# Side-chain choices in a minibinder against CmpD

CmpD is the ATP-binding protein of a bacterial bicarbonate transporter. The site considered here is built largely from loops, with flanking helices and a little of a strand.

Target sequence: MSTNKIEIKNLTVNYTENKKSFNALHDVSFGVGKGEFVSVIGASGCGKSTLLSVLEGLYTPAGGRVEIDGKELHGTGTERGVVFQHYSLFPWMTTRNNIAFGIKQARRDIKKTERLKIADEFLHKVGLDGFGSKYPSQLSGGMQQRAAIARALAMNTEILLMDEPFSAIDAKNRVILQDLLLDLWEGDGLDQRKTVVFVTHDIDEAILLSDKIVVLTAHPGTVHEVVQVPFERPRRREDLVKTDEYGKFRNKLLSLLYNDIAERIGGEEVVL

Starting minibinder, 77 residues in three helices: MLEELYKEPNDVMDKLEGQLKDQNLTKMFLGILRKIDAFNEETKKLGLTEEEWPEAIKEASKEINQFVIDFVEENKQ

Predicted complex (target, then binder):
Amino acid sequence: MSTNKIEIKNLTVNYTENKKSFNALHDVSFGVGKGEFVSVIGASGCGKSTLLSVLEGLYTPAGGRVEIDGKELHGTGTERGVVFQHYSLFPWMTTRNNIAFGIKQARRDIKKTERLKIADEFLHKVGLDGFGSKYPSQLSGGMQQRAAIARALAMNTEILLMDEPFSAIDAKNRVILQDLLLDLWEGDGLDQRKTVVFVTHDIDEAILLSDKIVVLTAHPGTVHEVVQVPFERPRRREDLVKTDEYGKFRNKLLSLLYNDIAERIGGEEVVL
Amino acid sequence: MLEELYKEPNDVMDKLEGQLKDQNLTKMFLGILRKIDAFNEETKKLGLTEEEWPEAIKEASKEINQFVIDFVEENKQ
Repeated sequence: MSTNKIEIKNLTVNYTENKKSFNALHDVSFGVGKGEFVSVIGASGCGKSTLLSVLEGLYTPAGGRVEIDGKELHGTGTERGVVFQHYSLFPWMTTRNNIAFGIKQARRDIKKTERLKIADEFLHKVGLDGFGSKYPSQLSGGMQQRAAIARALAMNTEILLMDEPFSAIDAKNRVILQDLLLDLWEGDGLDQRKTVVFVTHDIDEAILLSDKIVVLTAHPGTVHEVVQVPFERPRRREDLVKTDEYGKFRNKLLSLLYNDIAERIGGEEVVL
Repeated sequence: MLEELYKEPNDVMDKLEGQLKDQNLTKMFLGILRKIDAFNEETKKLGLTEEEWPEAIKEASKEINQFVIDFVEENKQ
């Protein structure tokens, strides 16, 4: 029987701004299984980034808790890697050194020469052969995100947290990066898949990548629904998007998101 | 210290690493990554050219170096 790797229990997060408290998340509960890919979707302002900040250990909730492997989360840890929307590559380091630095942070006993060898292996995995000596300013946005993904994977953490990692990427390169991530995550095969929490507003991305989708409301962020993705792995974009079942599932998710917006606006529905 | 971080940031970060406990070092690393993420978002909105990048990187490096200095001072072992 699978035990959840991450358990989020009645999580409440408030901000204080100008002596007023704003409820960013309210009573959020869901689990993430070991090796499960879970996306969190919702409207702008629904607390997706706040949720990730708590999971990173950077923000202490006002109520509730997060458990990892049955132990309450307290602060940051090396078991969690993070991929940010705008790459977070050190601009004064080469691409290779950016990846090697991530390895150092998560795996501090590995010697520098070995960290560089591992960095080159991951440059190859993300299709950046020959670019290890380049600085981030010499890379396209898509190449920078490949490098950031390589850094996160090379850290070899049990958990990966991804904050809209493809939203700043043009549509063509976004498809390429989504397929790359899918292949890398699925390609490890057996029971070695990373546990992923993936924040996005892109429904098609969530369906392609995820085992489970958490739909948040906004103002405050609450769990509206947790939906299992019914498509078997391995997934291939070209096969998946042609099916009627994909279209029906996609429409279900749109309806969940759209009904939240209608309820917030005061109940009048717009008939399309 | 700021000049050294700009010139050889990996080596300076190695020196400062010994002054922090592991959890604080991880917190500093995430803080640096968040600042770089914000820098990249802002400069993308501004649309900086390749000619403008060196000064922008220098300014970002100064901010990050100051963050590191402040963080170490507040969290020394």

At the centre of the site, a target loop running from F84 to M93 presented two prominent aromatic rings, F90 and W92. Beside it, a target helix carried F101, K104, Q105 and R108, while E56, L58, T76 and V82 formed another flank. The binder laid its second helix across this surface, with further contacts from its first and third helices.

All structures here were modelled, and every verdict on binding came from a predicted score for the interface, with nothing measured. Each step was made on the best design so far and compared with it.

## The central loop and the neighbouring helix

The first step was I36Y, in the binder's second helix, where the isoleucine rested against target residues S88, L89, F90 and P91. The variant was inferior by the score and was dropped. It could not be placed on the target reliably, so there were no new contacts to read. A long, rigid tyrosine probably did not fit a space that suited a compact aliphatic group.

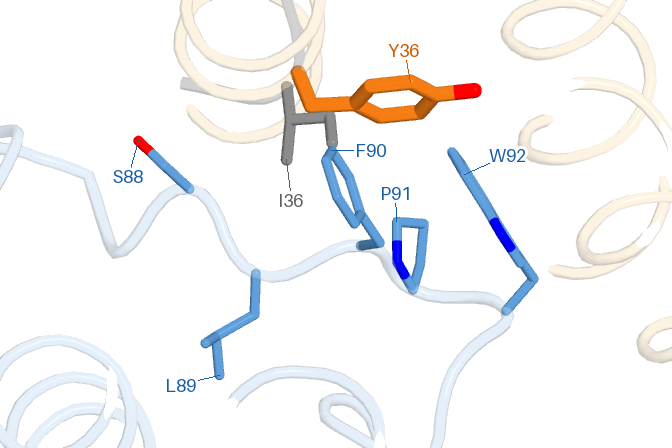
The I36Y edit, with the old side chain in gray, the new one in orange, and target residues S88, L89, F90, P91 and W92 in blue. The close-ups each come from a single predicted structure, whose polar contacts are dashed; only those that persist from model to model count as bonds in the text.

In the binder's first helix, N10F replaced an asparagine that only grazed the target's M93. The score was essentially unchanged, and the asparagine stayed. The phenylalanine did reach target residues W92, M93 and F101, but binder M13 lost its contact with the target's F90, so the gain and the loss may have cancelled.

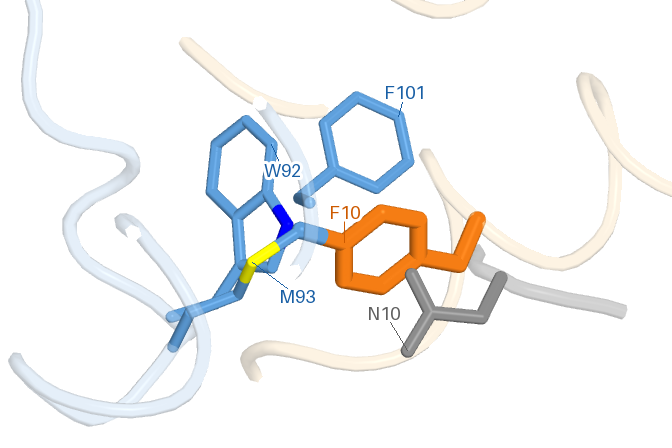
N10F near target residues W92, M93 and F101, with the old binder laid onto the new pose.

The next step, E17D, shortened a binder side chain that formed a salt bridge with the target's K104. It came out level with the starting design and was not kept. Aspartate preserved the bridge, which suggests that a flexible lysine can meet an acid of either length. Elsewhere, binder L2 picked up target Y135, and binder M13 came away from target F90.

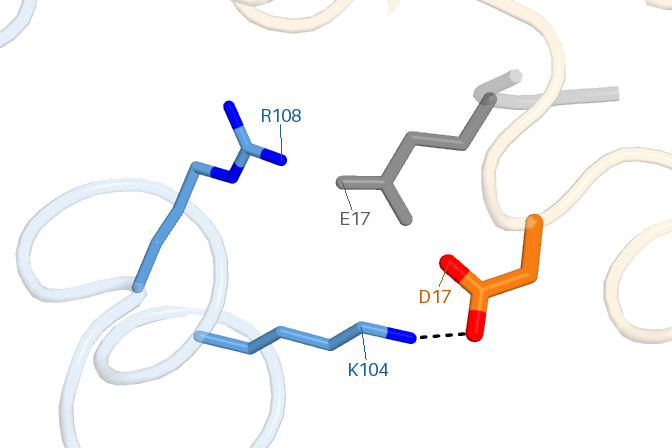
E17D beside target residues K104 and R108.

L25E put an acid in place of a binder leucine that lay against the target's R108. By the score this design was far inferior, and it was discarded. The prediction gave no dependable arrangement of the complex. Although glutamate can pair with arginine, arginine also offers a hydrocarbon stem and a flat face for packing, and the leucine may have been exploiting those.

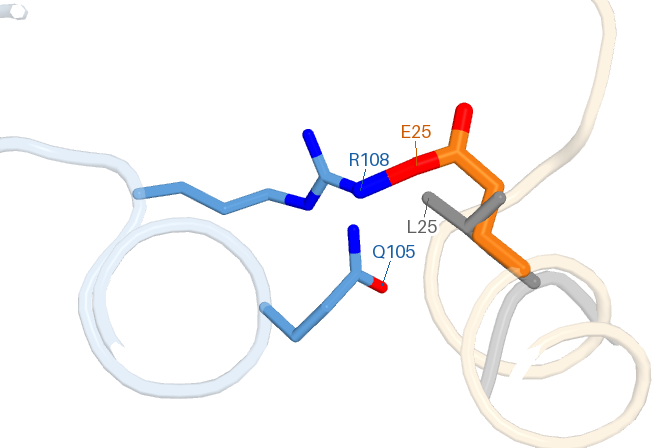
L25E beside target residues Q105 and R108.

Three edits came together in M13K+Q23L+L25W. Binder M13 had touched target F90 and F101, binder Q23 had hydrogen-bonded to the target backbone at H74 and T76, and binder L25 had leaned on target R108. The combination proved inferior by the score, leaving the starting design in place. No trustworthy pose emerged. A charge beside aromatic rings, lost side-chain hydrogen bonds or the bulk of tryptophan could each have hurt, and this step could not separate them.

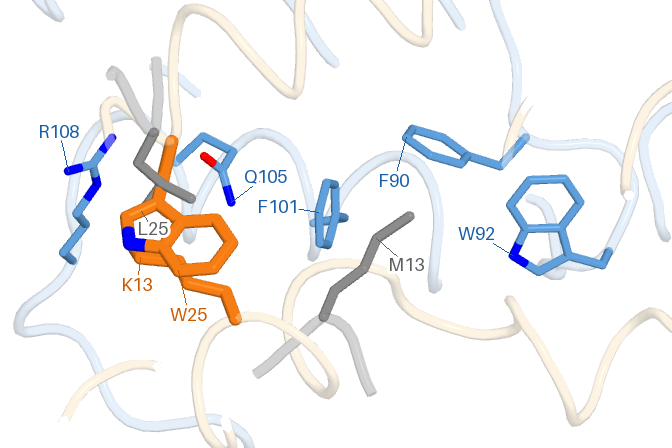
M13K and L25W with target residues F90, W92, F101, Q105 and R108, the variant laid onto the earlier design's pose.

On the binder's third helix, I57V trimmed one carbon from a residue that just brushed the target's P91. The score hardly distinguished the two designs, and the edit was left behind. Despite being smaller, valine sat more fully against that proline, but the exchange of one branched hydrophobic group for another apparently mattered little.

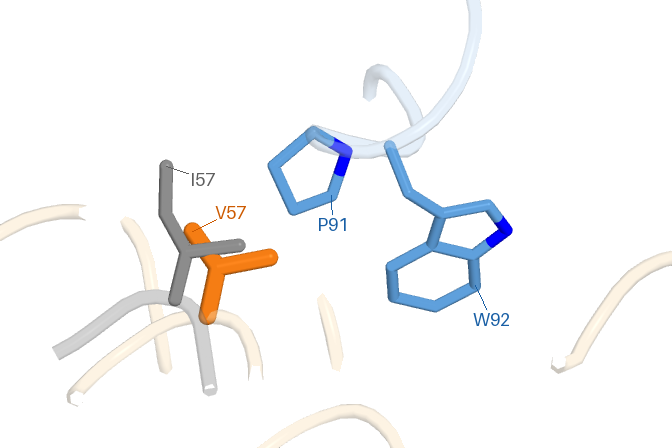
I57V next to target residues P91 and W92.

## Along the binder's second helix

I32Q placed a polar amide where a binder isoleucine had contacted the target's F90. This variant was superior by the score and became the best design so far. Glutamine still lay against F90, and binder L2 gained a contact with target Y135. That distant contact had also appeared with E17D to no benefit, so the contacts did not really explain the result. Possibly glutamine covered the ring with its methylene groups while offering solvent a more suitable tip.

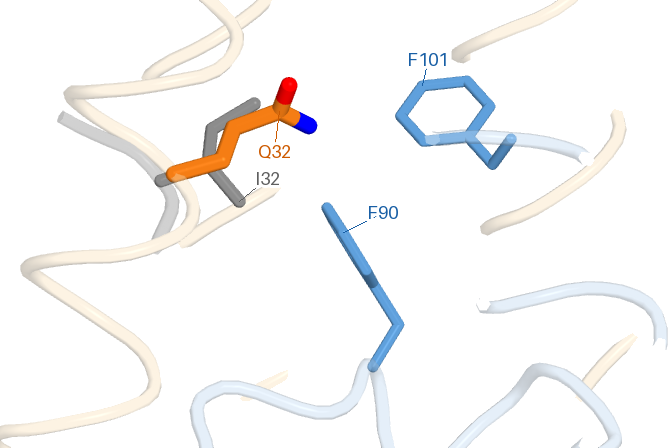
I32Q with target residues F90 and F101.

On that background, L25Y exchanged the binder leucine lying against target R108 for an aromatic residue. The score rated it superior, and it was carried forward with I32Q. Tyrosine kept the contact with R108, which also gained a salt bridge from binder E17, while binder F29 extended its packing to target G102 and R151. A flat ring may have supported the arginine and helped seat the helix. This would fit the poor showing of glutamate here; tryptophan, tried only alongside other edits, could not be judged separately.

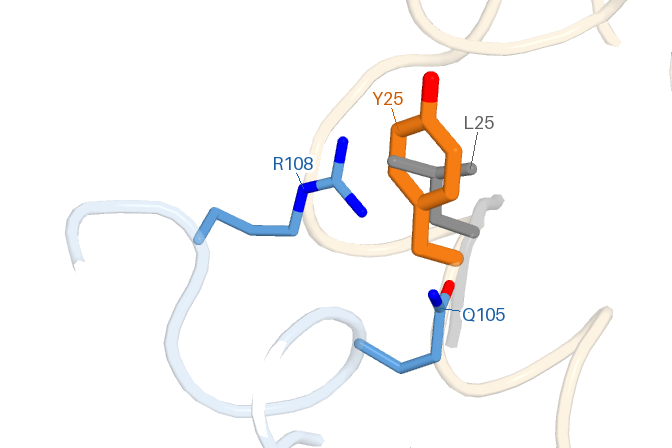
L25Y beside target residues Q105 and R108.

L30F enlarged a binder leucine that, in this design, touched target T76 and V82. The result was a near tie, so leucine was retained. The ring spread over target E56, L58, R80, G81 and V82, and binder T26 gained a hydrogen bond to the backbone of target G77. This flank seemed to have room for a larger group, yet touching more residues brought no predicted advantage.

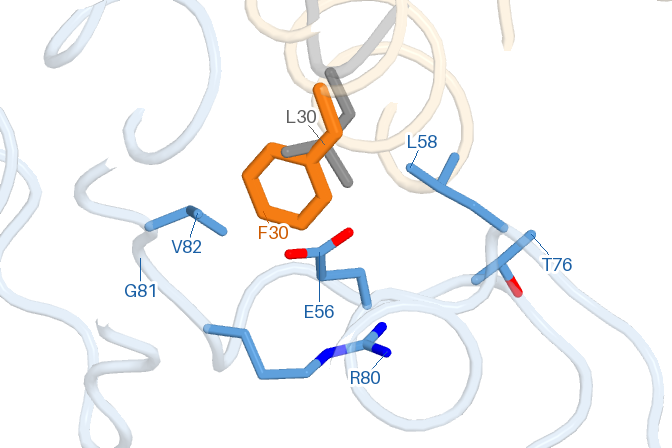
L30F among target residues E56, L58, T76, R80, G81 and V82.

## Around the target's W92

Y6E+P9Y+A60F altered two binder helices at once. In the first, Y6 had lain against target P91, W92 and Y135, and P9 against W92; in the third, A60 had made only glancing contact with the same tryptophan. The variant was far superior by the score, and all three edits joined the best design so far.

Binder E6 now touched target W92 and M93 and hydrogen-bonded to N97. Binder Y9 reached across target F90, W92, M93 and F101, and binder F60 settled against W92. The binder's L2 and L5 also closed in on that tryptophan, although its N10 lost a hydrogen bond to the W92 backbone and its F39 left target P91. The likely gain was a fuller enclosure of the target's aromatic patch, and removing a proline may also have steadied the first helix. None of these edits was tried alone, so the credit belongs to the set.

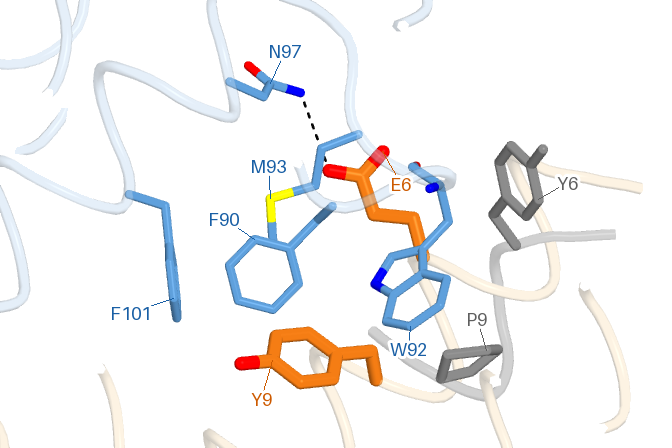
Y6E and P9Y with target residues F90, W92, M93, N97 and F101, the old binder laid onto the new pose.

## The flanks of the central loop

R34K changed a binder arginine that hydrogen-bonded to target S53, formed a salt bridge with E56 and rested on L58 and F84. It scored on a par with the best design so far and was not adopted. Lysine kept the bridge and the packing but lost the hydrogen bond, while binder T26 gained contact with target T76. A positive charge on a long stem appeared to be sufficient here.

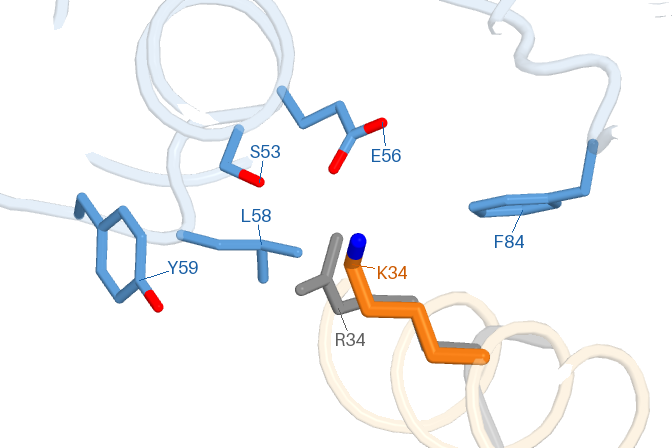
R34K with target residues S53, E56, L58, Y59 and F84.

F29I removed a binder ring that touched target F90, F101, G102, Q105, R151 and M155. By the score the variant was neither superior nor inferior, and phenylalanine stayed. Isoleucine held only F101 and Q105, and the binder's M13, L30 and L33 lost contact with target F101, F84 and R151, respectively. In exchange, binder Q23 hydrogen-bonded to the backbone of target H74 and touched G75, and binder Y25 hydrogen-bonded to target Q105. These additions may have offset the thinner packing.

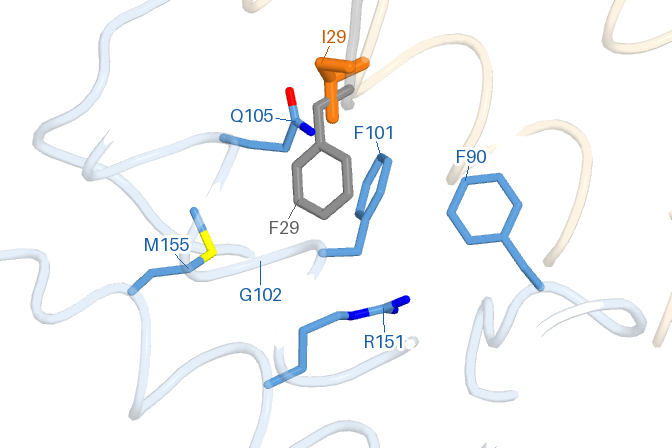
F29I among target residues F90, F101, G102, Q105, R151 and M155.

With K27Q, a binder lysine lying against target T76 gave way to a neutral residue. This made no appreciable difference to the score, and the edit was set aside. Glutamine kept the contact and added a backbone hydrogen bond to T76, so the positive charge probably contributed little.

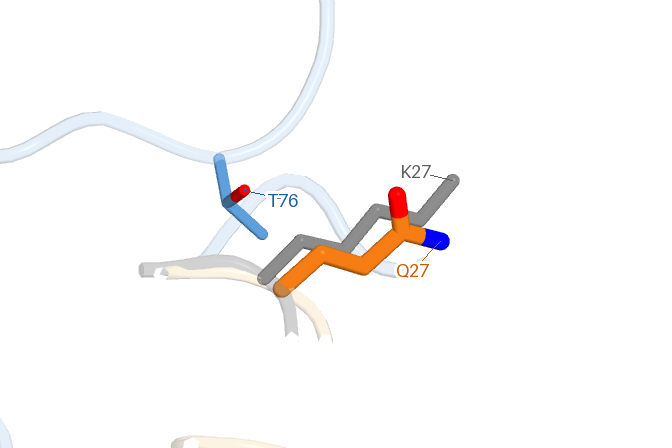
K27Q beside target residue T76.

F29Y added a hydroxyl to the binder phenylalanine seated among target F90, F101, G102, Q105, R151 and M155. The two designs were comparable by the score, and the edit was not taken up. Tyrosine contacted only F101 and Q105; binder T26 gained target T76, and binder L30 lost target F84. Since isoleucine had fared similarly with the same two partners, covering F101 and Q105 may have been most of what this position needed to do.

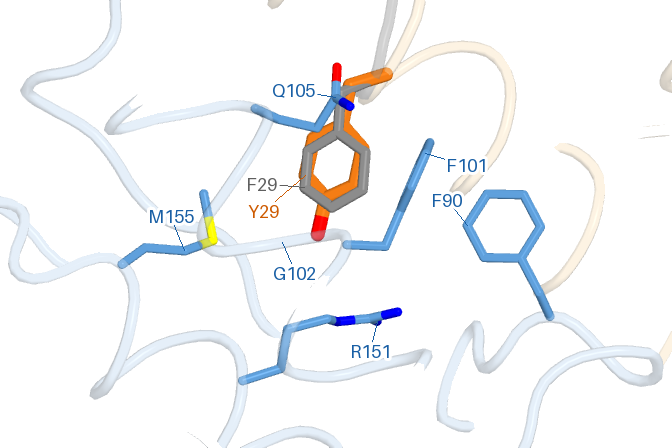
F29Y among target residues F90, F101, G102, Q105, R151 and M155.

## The interface as a whole

The best design overall carried Y6E+P9Y+L25Y+I32Q+A60F. It was far superior to the start by the score, and its interface was predicted with confidence.

Final sequence: MLEELEKEYNDVMDKLEGQLKDQNYTKMFLGQLRKIDAFNEETKKLGLTEEEWPEAIKEFSKEINQFVIDFVEENKQ

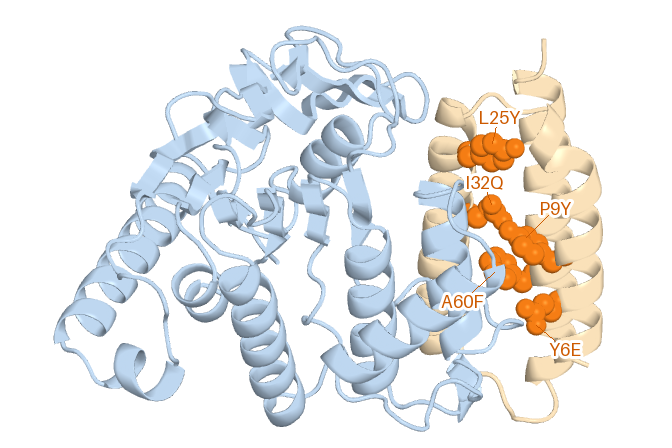
The whole final complex, with the target in pale blue, the binder in pale orange and the side chains that differ from the start as orange spheres.

The predictions favored a binder that surrounded the target's W92 and covered the adjoining F90 and F101. Aromatic residues at binder positions 9 and 60, together with glutamate at 6, did this as a group, supported by L2, L5, M13 and I64. On the binder's second helix, they favored tyrosine at 25 against target R108, glutamine at 32 beside target F90, and isoleucine over tyrosine at 36 against the central loop. Binder L33, D37 and N40 also hydrogen-bonded to that loop, though they were never varied.

Other binder positions allowed a choice: either acid at 17, arginine or lysine at 34, lysine or glutamine at 27, and any of the hydrophobic or aromatic residues tried at 29, 30 and 57. Extra contacts alone did not ensure stronger predicted binding. The changes to avoid, according to these predictions, were glutamate at 25 above all, a bulky tyrosine at 36, and the combination M13K+Q23L+L25W.